# A minibinder against a Novosphingobium head-tail adaptor

The target was a head-tail adaptor from an unclassified Novosphingobium, or possibly one domain of that protein.

Target sequence: MIAGRLTMRAAIERNEATGSDAWNAPAAPVFVSIGEPVACFIWSEKAADLVDGGKNAETETYRALFALAAPIQPRDVITTVKNRAGVEVLPGRIEIMGPIQRKHTHLECNLRRIS

Starting binder, 94 residues: SEEDKLLDALLSLDPEQEKALMEVIKIAKKTKDVDELINKAYDIIKEFASSKNVRKYKRKIKKEIAKGIDDPSEIGYVLYFDGQEILEEEQKDQ

This is the structural model for those sequences.
């Protein structure tokens, strides 16, 4: 069953800056942890380069499965991904891209590396 | 590569077994024929597992799909993850 195989854990932060309005100054981003790491499984999506004729601009995009109850939103940032043994397996900051698709057994979305 | 690091960190299976199971996900992205996809997954499990574990795999797949899963891509993930589970059990049986 997929839920029992989501063995990675992603620490997630969300921008909680509340910009009042556009008249004055947009608030600087303030990323804050959304809570406990969420269960997931992450894949590399190398095929994105094939449409561009094999350009060397390495598009670091991934596909992720998350538990149905994961409180993720588009634009959330993954800061740490650990495997079942607690070893970090995906360095850097990675953005959760919308749309987040709700399937029968999991949530599914694209990811993009931002640093 | 990042793909290789993710693969190495997650797997307890033989790399050949994992590569074979990942083919199911690749096919699932291209096909609309769910029965063909399932039969391909069955053939892969038969290559690596005993008849007992093949029957167990088929039972698991039928049960999961009976929950209403009809999207080929989602079925591909079900076949892949249940396949990993079965092949890990096969390793323990040895």
């Amino acid at each position: 069953m997929i839920a029992g195989r989501l063995t990675m854990r992603a620490a997630i932060e969300r921008n909680e800056a509340t910009g009042s309005d556009a008249w004055n100054a947009p608030a600087a981003p303030v990323f804050v942890s959304i809570g406990e790491p969420v269960a997931c499984f992450i894949w590399s999506e190398k095929a994105a380069d094939l449409v561009d004729g094999g350009k060397n601009a390495e598009t670091e995009t991934y596909r992720a499965l998350f538990a149905l109850a994961a409180p993720i939103q588009p634009r959330d940032v993954i800061t740490t991904v650990k495997n079942r043994a607690g070893v970090e397996v995906l360095p850097g900051r990675i953005e959760i891209m919308g749309p987040i698709q709700r399937k029968h057994t999991h949530l599914e979305c694209n990811l993009r590396r931002i640093s | 590569s990042e793909e290789d690091k993710l693969l190495d960190a997650l797997l307890s299976l033989d790399p050949e077994q994992e590569k074979a199971l990942m083919e199911v996900i690749k096919i699932a992205k291209k096909t609309k024929d769910v029965d063909e996809l399932i039969n391909k997954a069955y053939d892969i499990i038969k290559e690596f597992a005993s008849s007992k574990n093949v029957r167990k795999y088929k039972r698991k797949i039928k049960k999961e799909i009976a929950k209403g899963i009809d999207d080929p891509s989602e079925i591909g993930y079900v076949l892949y993850f249940d396949g990993q589970e079965i092949l890990e059990e096969e390793q323990k049986d040895q």

The site centred on target strands bearing F41, W43 and L65, flanked by a helix with I2 and R5 and a loop running from K103 to H106. The binder approached mainly through helices 1, 2 and 5. All structures and effects were computed by comparing predicted complexes, and none was measured. Every replacement was made in the binder, on the current lead.

## Trial 1: G68N, Y80S and E85M

When G68N, Y80S and E85M were made together, predicted binding went down. In the starting binder, G68 made a backbone hydrogen bond to target H104, Y80 grazed target F41, and E85 lay against target R5. The variant had no reliable pose, and no single replacement could be blamed.

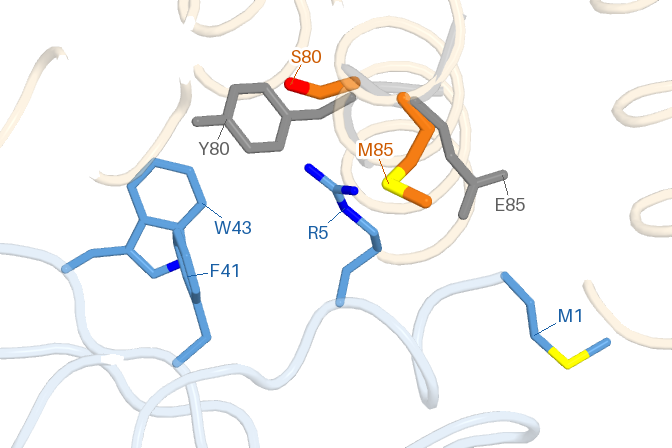
E85M and Y80S laid onto the earlier pose near target M1, R5, F41 and W43, with old side chains gray, new ones orange and target residues blue. These views use one predicted model apiece and draw its polar contacts as dashes; the text follows the consensus of the predictions, so the two can differ.

## Trial 2: Y77D

The expected effect of Y77D was weaker binding. The tyrosine had rested on target W43, L65 and E108, and the variant could not be placed with confidence. Aspartate probably offered too little nonpolar surface while bringing a negative charge near E108.

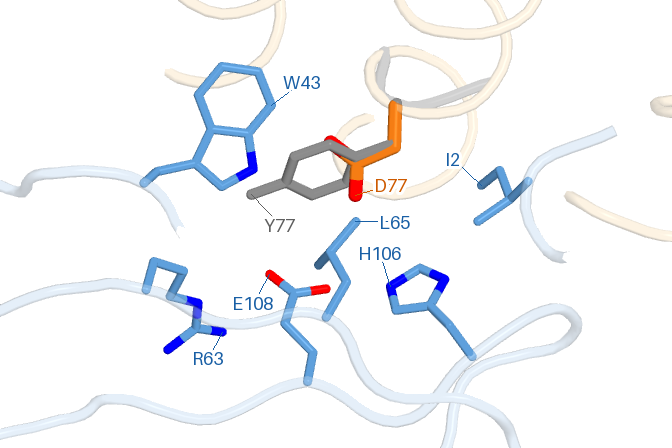
Y77D laid onto the earlier pose near target W43, L65 and E108.

## Trial 3: E74W

The E74W variant, built from the current lead, was predicted to be the weaker binder. E74 had nestled against target K103, H104 and H106, hydrogen-bonding to H104 and T105, including their backbone. No dependable pose emerged, plausibly because a bulky indole could not replace the carboxylate as a hydrogen-bond acceptor.

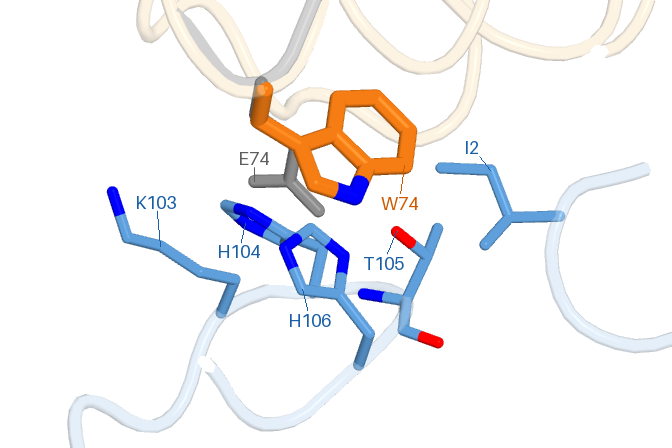
E74W laid onto the earlier pose beside target K103, H104, T105 and H106.

## Trial 4: D71E

Set against the current lead, D71E was a weaker binder in the model. The binder's D71 had formed a salt bridge with target K103. Glutamate kept the charge yet left the pose uncertain, suggesting that side-chain length or the shape of this binder loop also mattered.

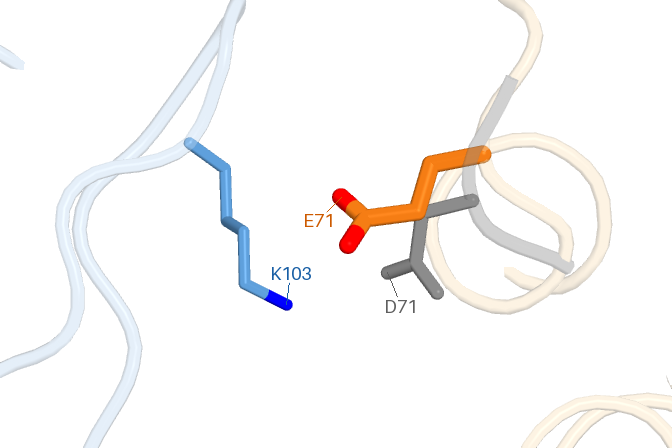
D71E beside target K103.

## Trial 5: K67P

With the binder modified by K67P, its computed affinity fell. K67 had only brushed target M1, too little to explain the lack of a settled pose. Proline, which lacks a backbone amide hydrogen, may have distorted the binder's helix 4.

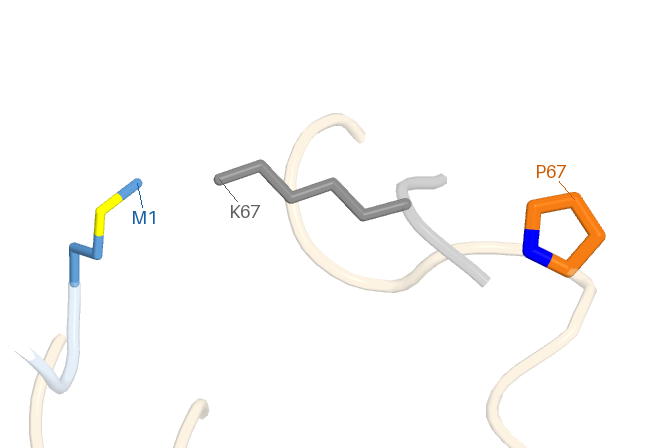
K67P laid onto the earlier pose near target M1.

## Trial 6: E3M

Bearing E3M, the binder was expected to bind less strongly. E3, in helix 1, had made only marginal contact with target S44, and the variant had no trustworthy pose. The contacts did not explain this result.

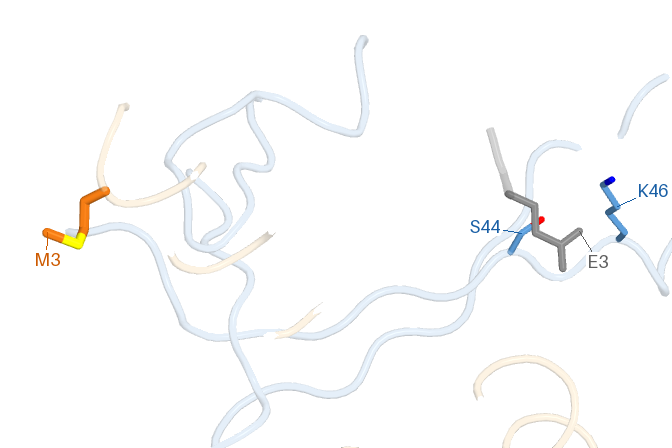
E3M laid onto the earlier pose near target S44 and K46.

## Trial 7: D71Y

When D71Y was made, modelled binding went down. Tyrosine removed the charge that had paired with target K103, and the pose was again unresolved. Together with D71E, this suggested that the position suited a short acidic side chain.

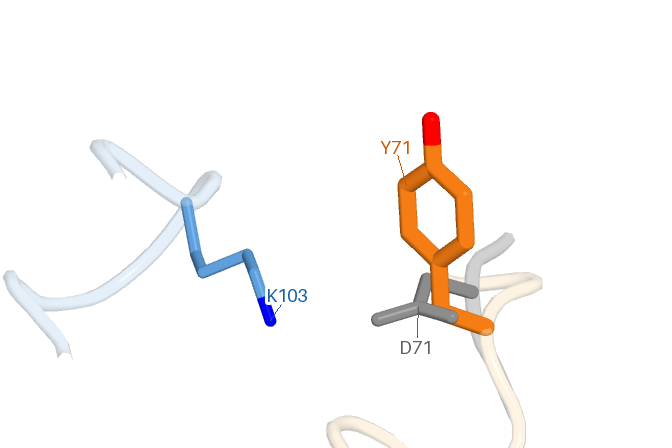
D71Y beside target K103.

## Trial 8: A9L

The predicted effect of A9L was weaker binding. The alanine, in helix 1, had sat against target V89. Leucine gave no credible pose, perhaps because the space was too tight for it.

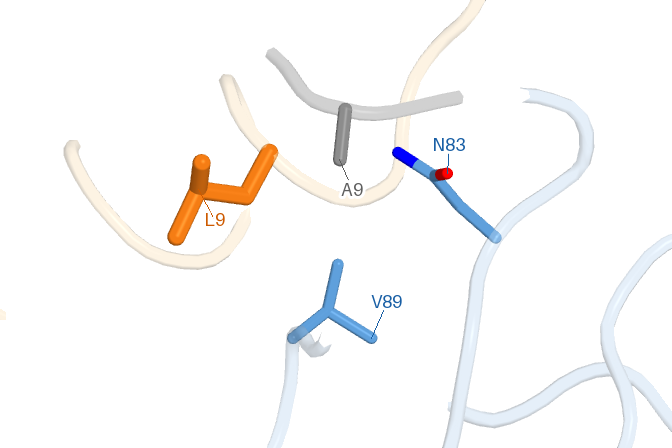
A9L near target N83 and V89.

## Trial 9: Y77I

The Y77I variant was built from the current lead and was predicted to be the stronger binder. Isoleucine kept the contacts with target W43 and L65, gave up E108, and reached I2 and H106. Elsewhere, binder K29 gained packing with target E45, while binder V78 left target I2 and binder D82 lost its hydrogen bond to the backbone of target M1.

Read alongside Y77D, this implied that the position needed hydrophobic surface but no aromatic ring. The variant became the current lead.

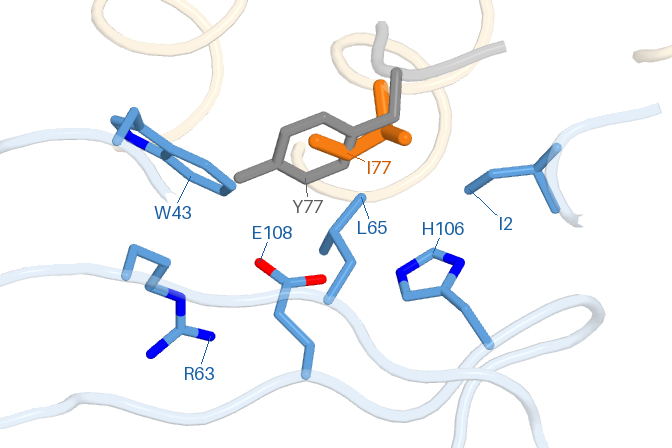
Y77I among target I2, W43, L65, H106 and E108.

## Trial 10: L11Q, K29Q and I69M

Compared with the current lead, the variant with L11Q, K29Q and I69M was computed to be a weaker binder. Q29 reduced a salt bridge with target E45 to a hydrogen bond, and M69 only skimmed target H104, where isoleucine had packed. Q11 added faint contacts with target R84 and A85.

Binder E2 also lost its salt bridge to target R113, and binder I77 slipped off target W43. Any of these changes could have contributed.

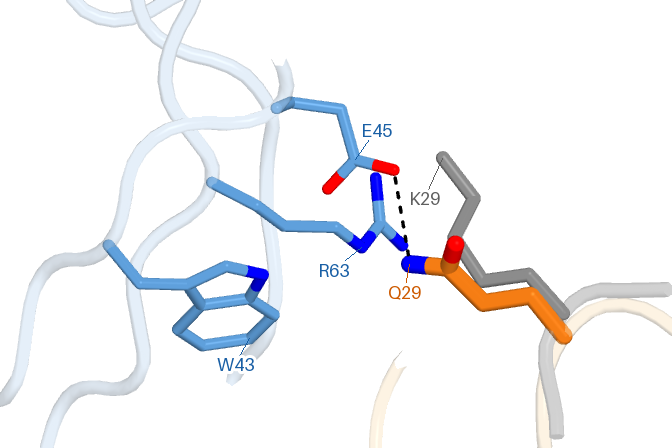
K29Q near target W43, E45 and R63.

## Trial 11: L10A, M22F and K29Y

With the binder modified by L10A, M22F and K29Y, its predicted affinity rose sharply. A10 kept leucine's contact with target F41 but lost M8. F22 touched both target F41 and W43, where methionine had reached only W43. Y29 gave up the salt bridge to target E45, lying instead against W43, R63 and E108 and hydrogen-bonding to E108. Binder S73 also gained a hydrogen bond to target K103.

Aromatic packing around target W43 was a plausible source of the gain, although no replacement was tested alone. All three were carried forward.

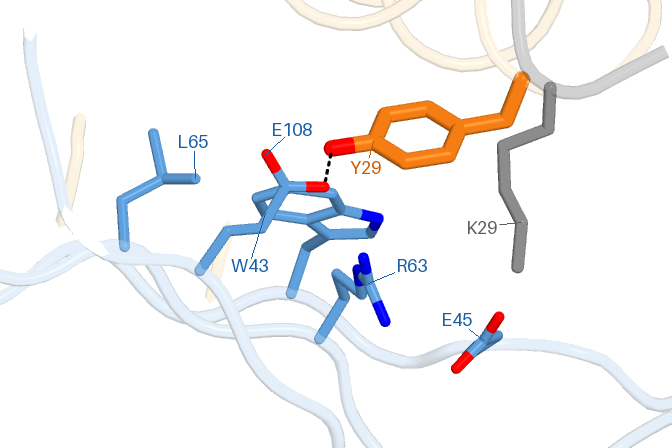
K29Y near target W43, E45, R63 and E108.

## Trial 12: Q84I

Carrying Q84I, the binder was predicted to hold the target less strongly. Glutamine had hydrogen-bonded to target R5, which isoleucine hardly touched. A new contact between binder L6 and target M8 apparently did not make up for the lost polar partner.

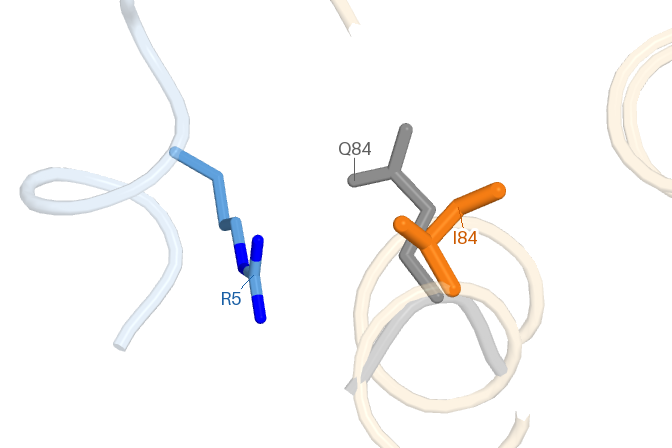
Q84I beside target R5.

## Trial 13: F81A

When F81A was made, computed binding dropped steeply. The phenyl ring had bridged target I2, R5, F41 and L65, linking the target's helix and strands. Alanine gave no reliable pose, probably because a methyl group left this largely hydrophobic space unfilled.

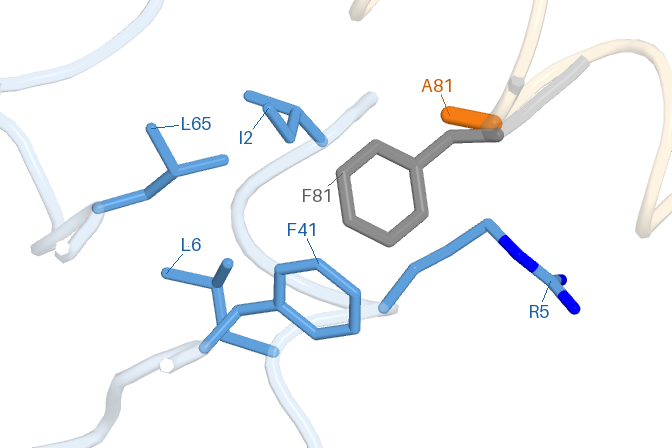
F81A laid onto the earlier pose among target I2, R5, F41 and L65.

## Trial 14: L6W, Y29N and F81I

The predicted effect of L6W, Y29N and F81I together was much weaker binding. Binder L6 had fitted against target W43, Y62 and L90, while Y29 and F81 had supplied broad aromatic contacts. The variant could not be confidently positioned. Crowding at position 6 or the loss of either ring could have been responsible.

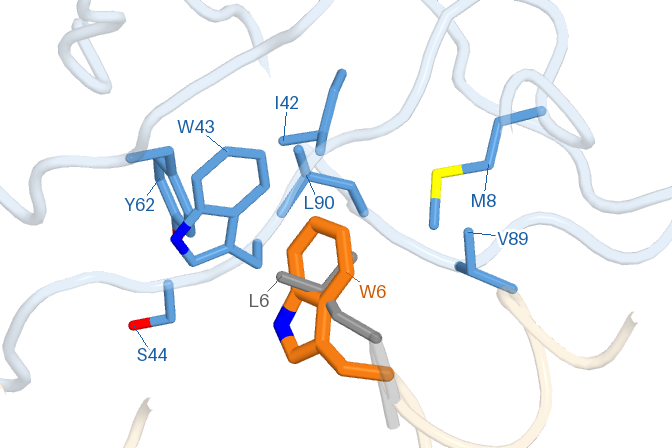
L6W near target W43, Y62 and L90.

## Trial 15: Y80F

The Y80F variant, derived from the current lead, was the weaker binder by prediction. Both rings lay against target F41, and binder A9 even gained a contact with target N83. The contacts did not reveal why removing the hydroxyl was unfavorable.

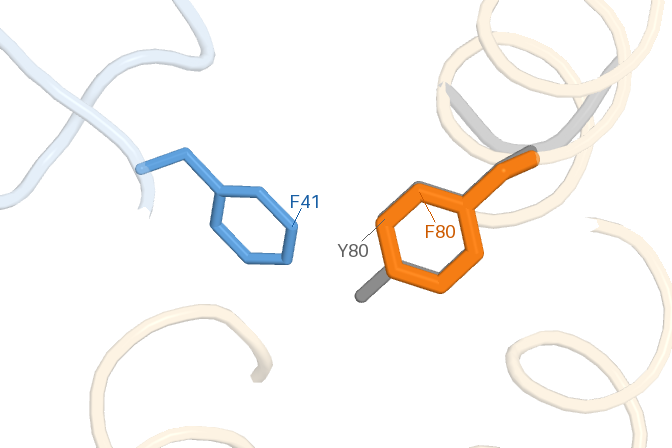
Y80F beside target F41.

## Trial 16: L11G

Set against the current lead, L11G was modelled as a stronger binder. Leucine, in the loop after helix 1, had no consistent target contact, and glycine only grazed target T7. However, binder A10 gained a backbone hydrogen bond to T7 and binder L6 met target M8, although binder F22 lost target F41.

Glycine's backbone freedom may have let the end of the helix settle against the target. The replacement was kept.

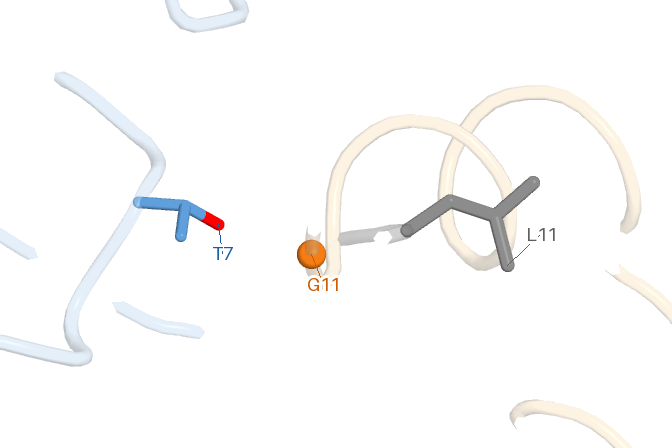
L11G near target T7.

## Trial 17: I38K, K60I and Q84I

With the binder modified by I38K, K60I and Q84I, its expected affinity fell. Positions 38 and 60 had no lasting target contact before or after, while I84 again gave up the hydrogen bond to target R5. Among other shifts, binder F22 regained target F41, but binder A9 lost its backbone hydrogen bond to target T7 and binder I77 left target W43. The result agreed with Q84I alone, though the other replacements may have contributed.

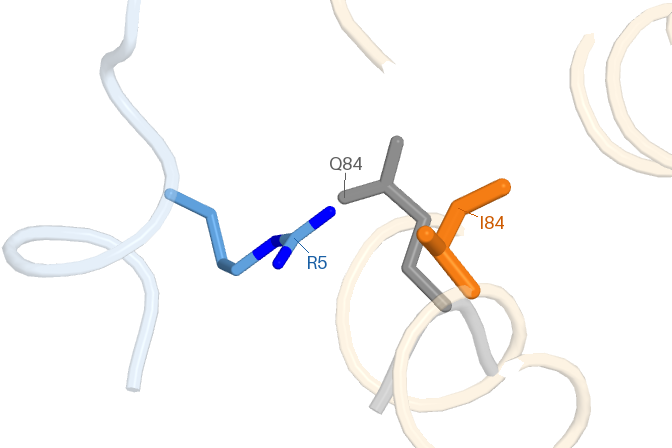
Q84I next to target R5.

## The resulting design

The best design came from trial 16 and carried L10A, L11G, M22F, K29Y and Y77I. It was predicted to bind far better than the start, with a confidently modelled interface.

Final sequence: SEEDKLLDAAGSLDPEQEKALFEVIKIAYKTKDVDELINKAYDIIKEFASSKNVRKYKRKIKKEIAKGIDDPSEIGIVLYFDGQEILEEEQKDQ

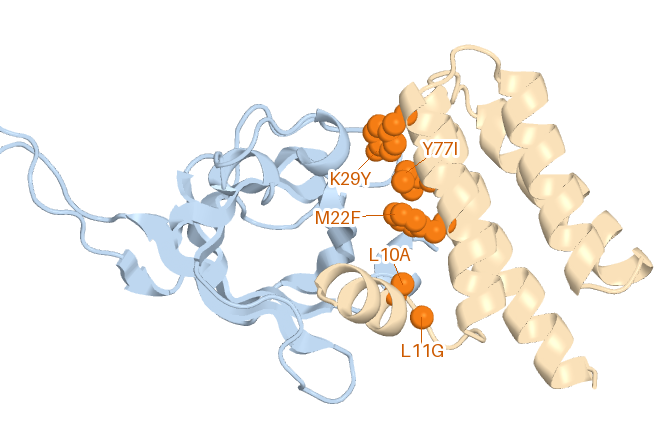
The whole final complex, with the target pale blue, the binder pale orange and side chains that differ from the start as orange spheres.

## What the target wanted

The predictions favored hydrophobic cover over target F41, W43 and L65. Binder F81 needed its bulk, and position 77 did best with isoleucine. Binder L6, F22, I25 and Y29 surrounded target W43, with the aromatics at 22 and 29 supported only as part of a combined change. Tyrosine was preferred to phenylalanine at 80.

Around that core, the predictions favored specific polar partners: binder D71 for target K103, binder E74 for the target's H104 loop, and binder Q84 for target R5. Small residues at binder positions 9 to 11 accompanied backbone hydrogen bonds to target T7.

The changes to avoid, by these predictions, were shrinking binder F81, placing an acid at 77, enlarging A9, putting proline at 67, making position 3 a methionine, and trading the polar partners for hydrophobic side chains. Even lengthening D71 to glutamate was disfavored.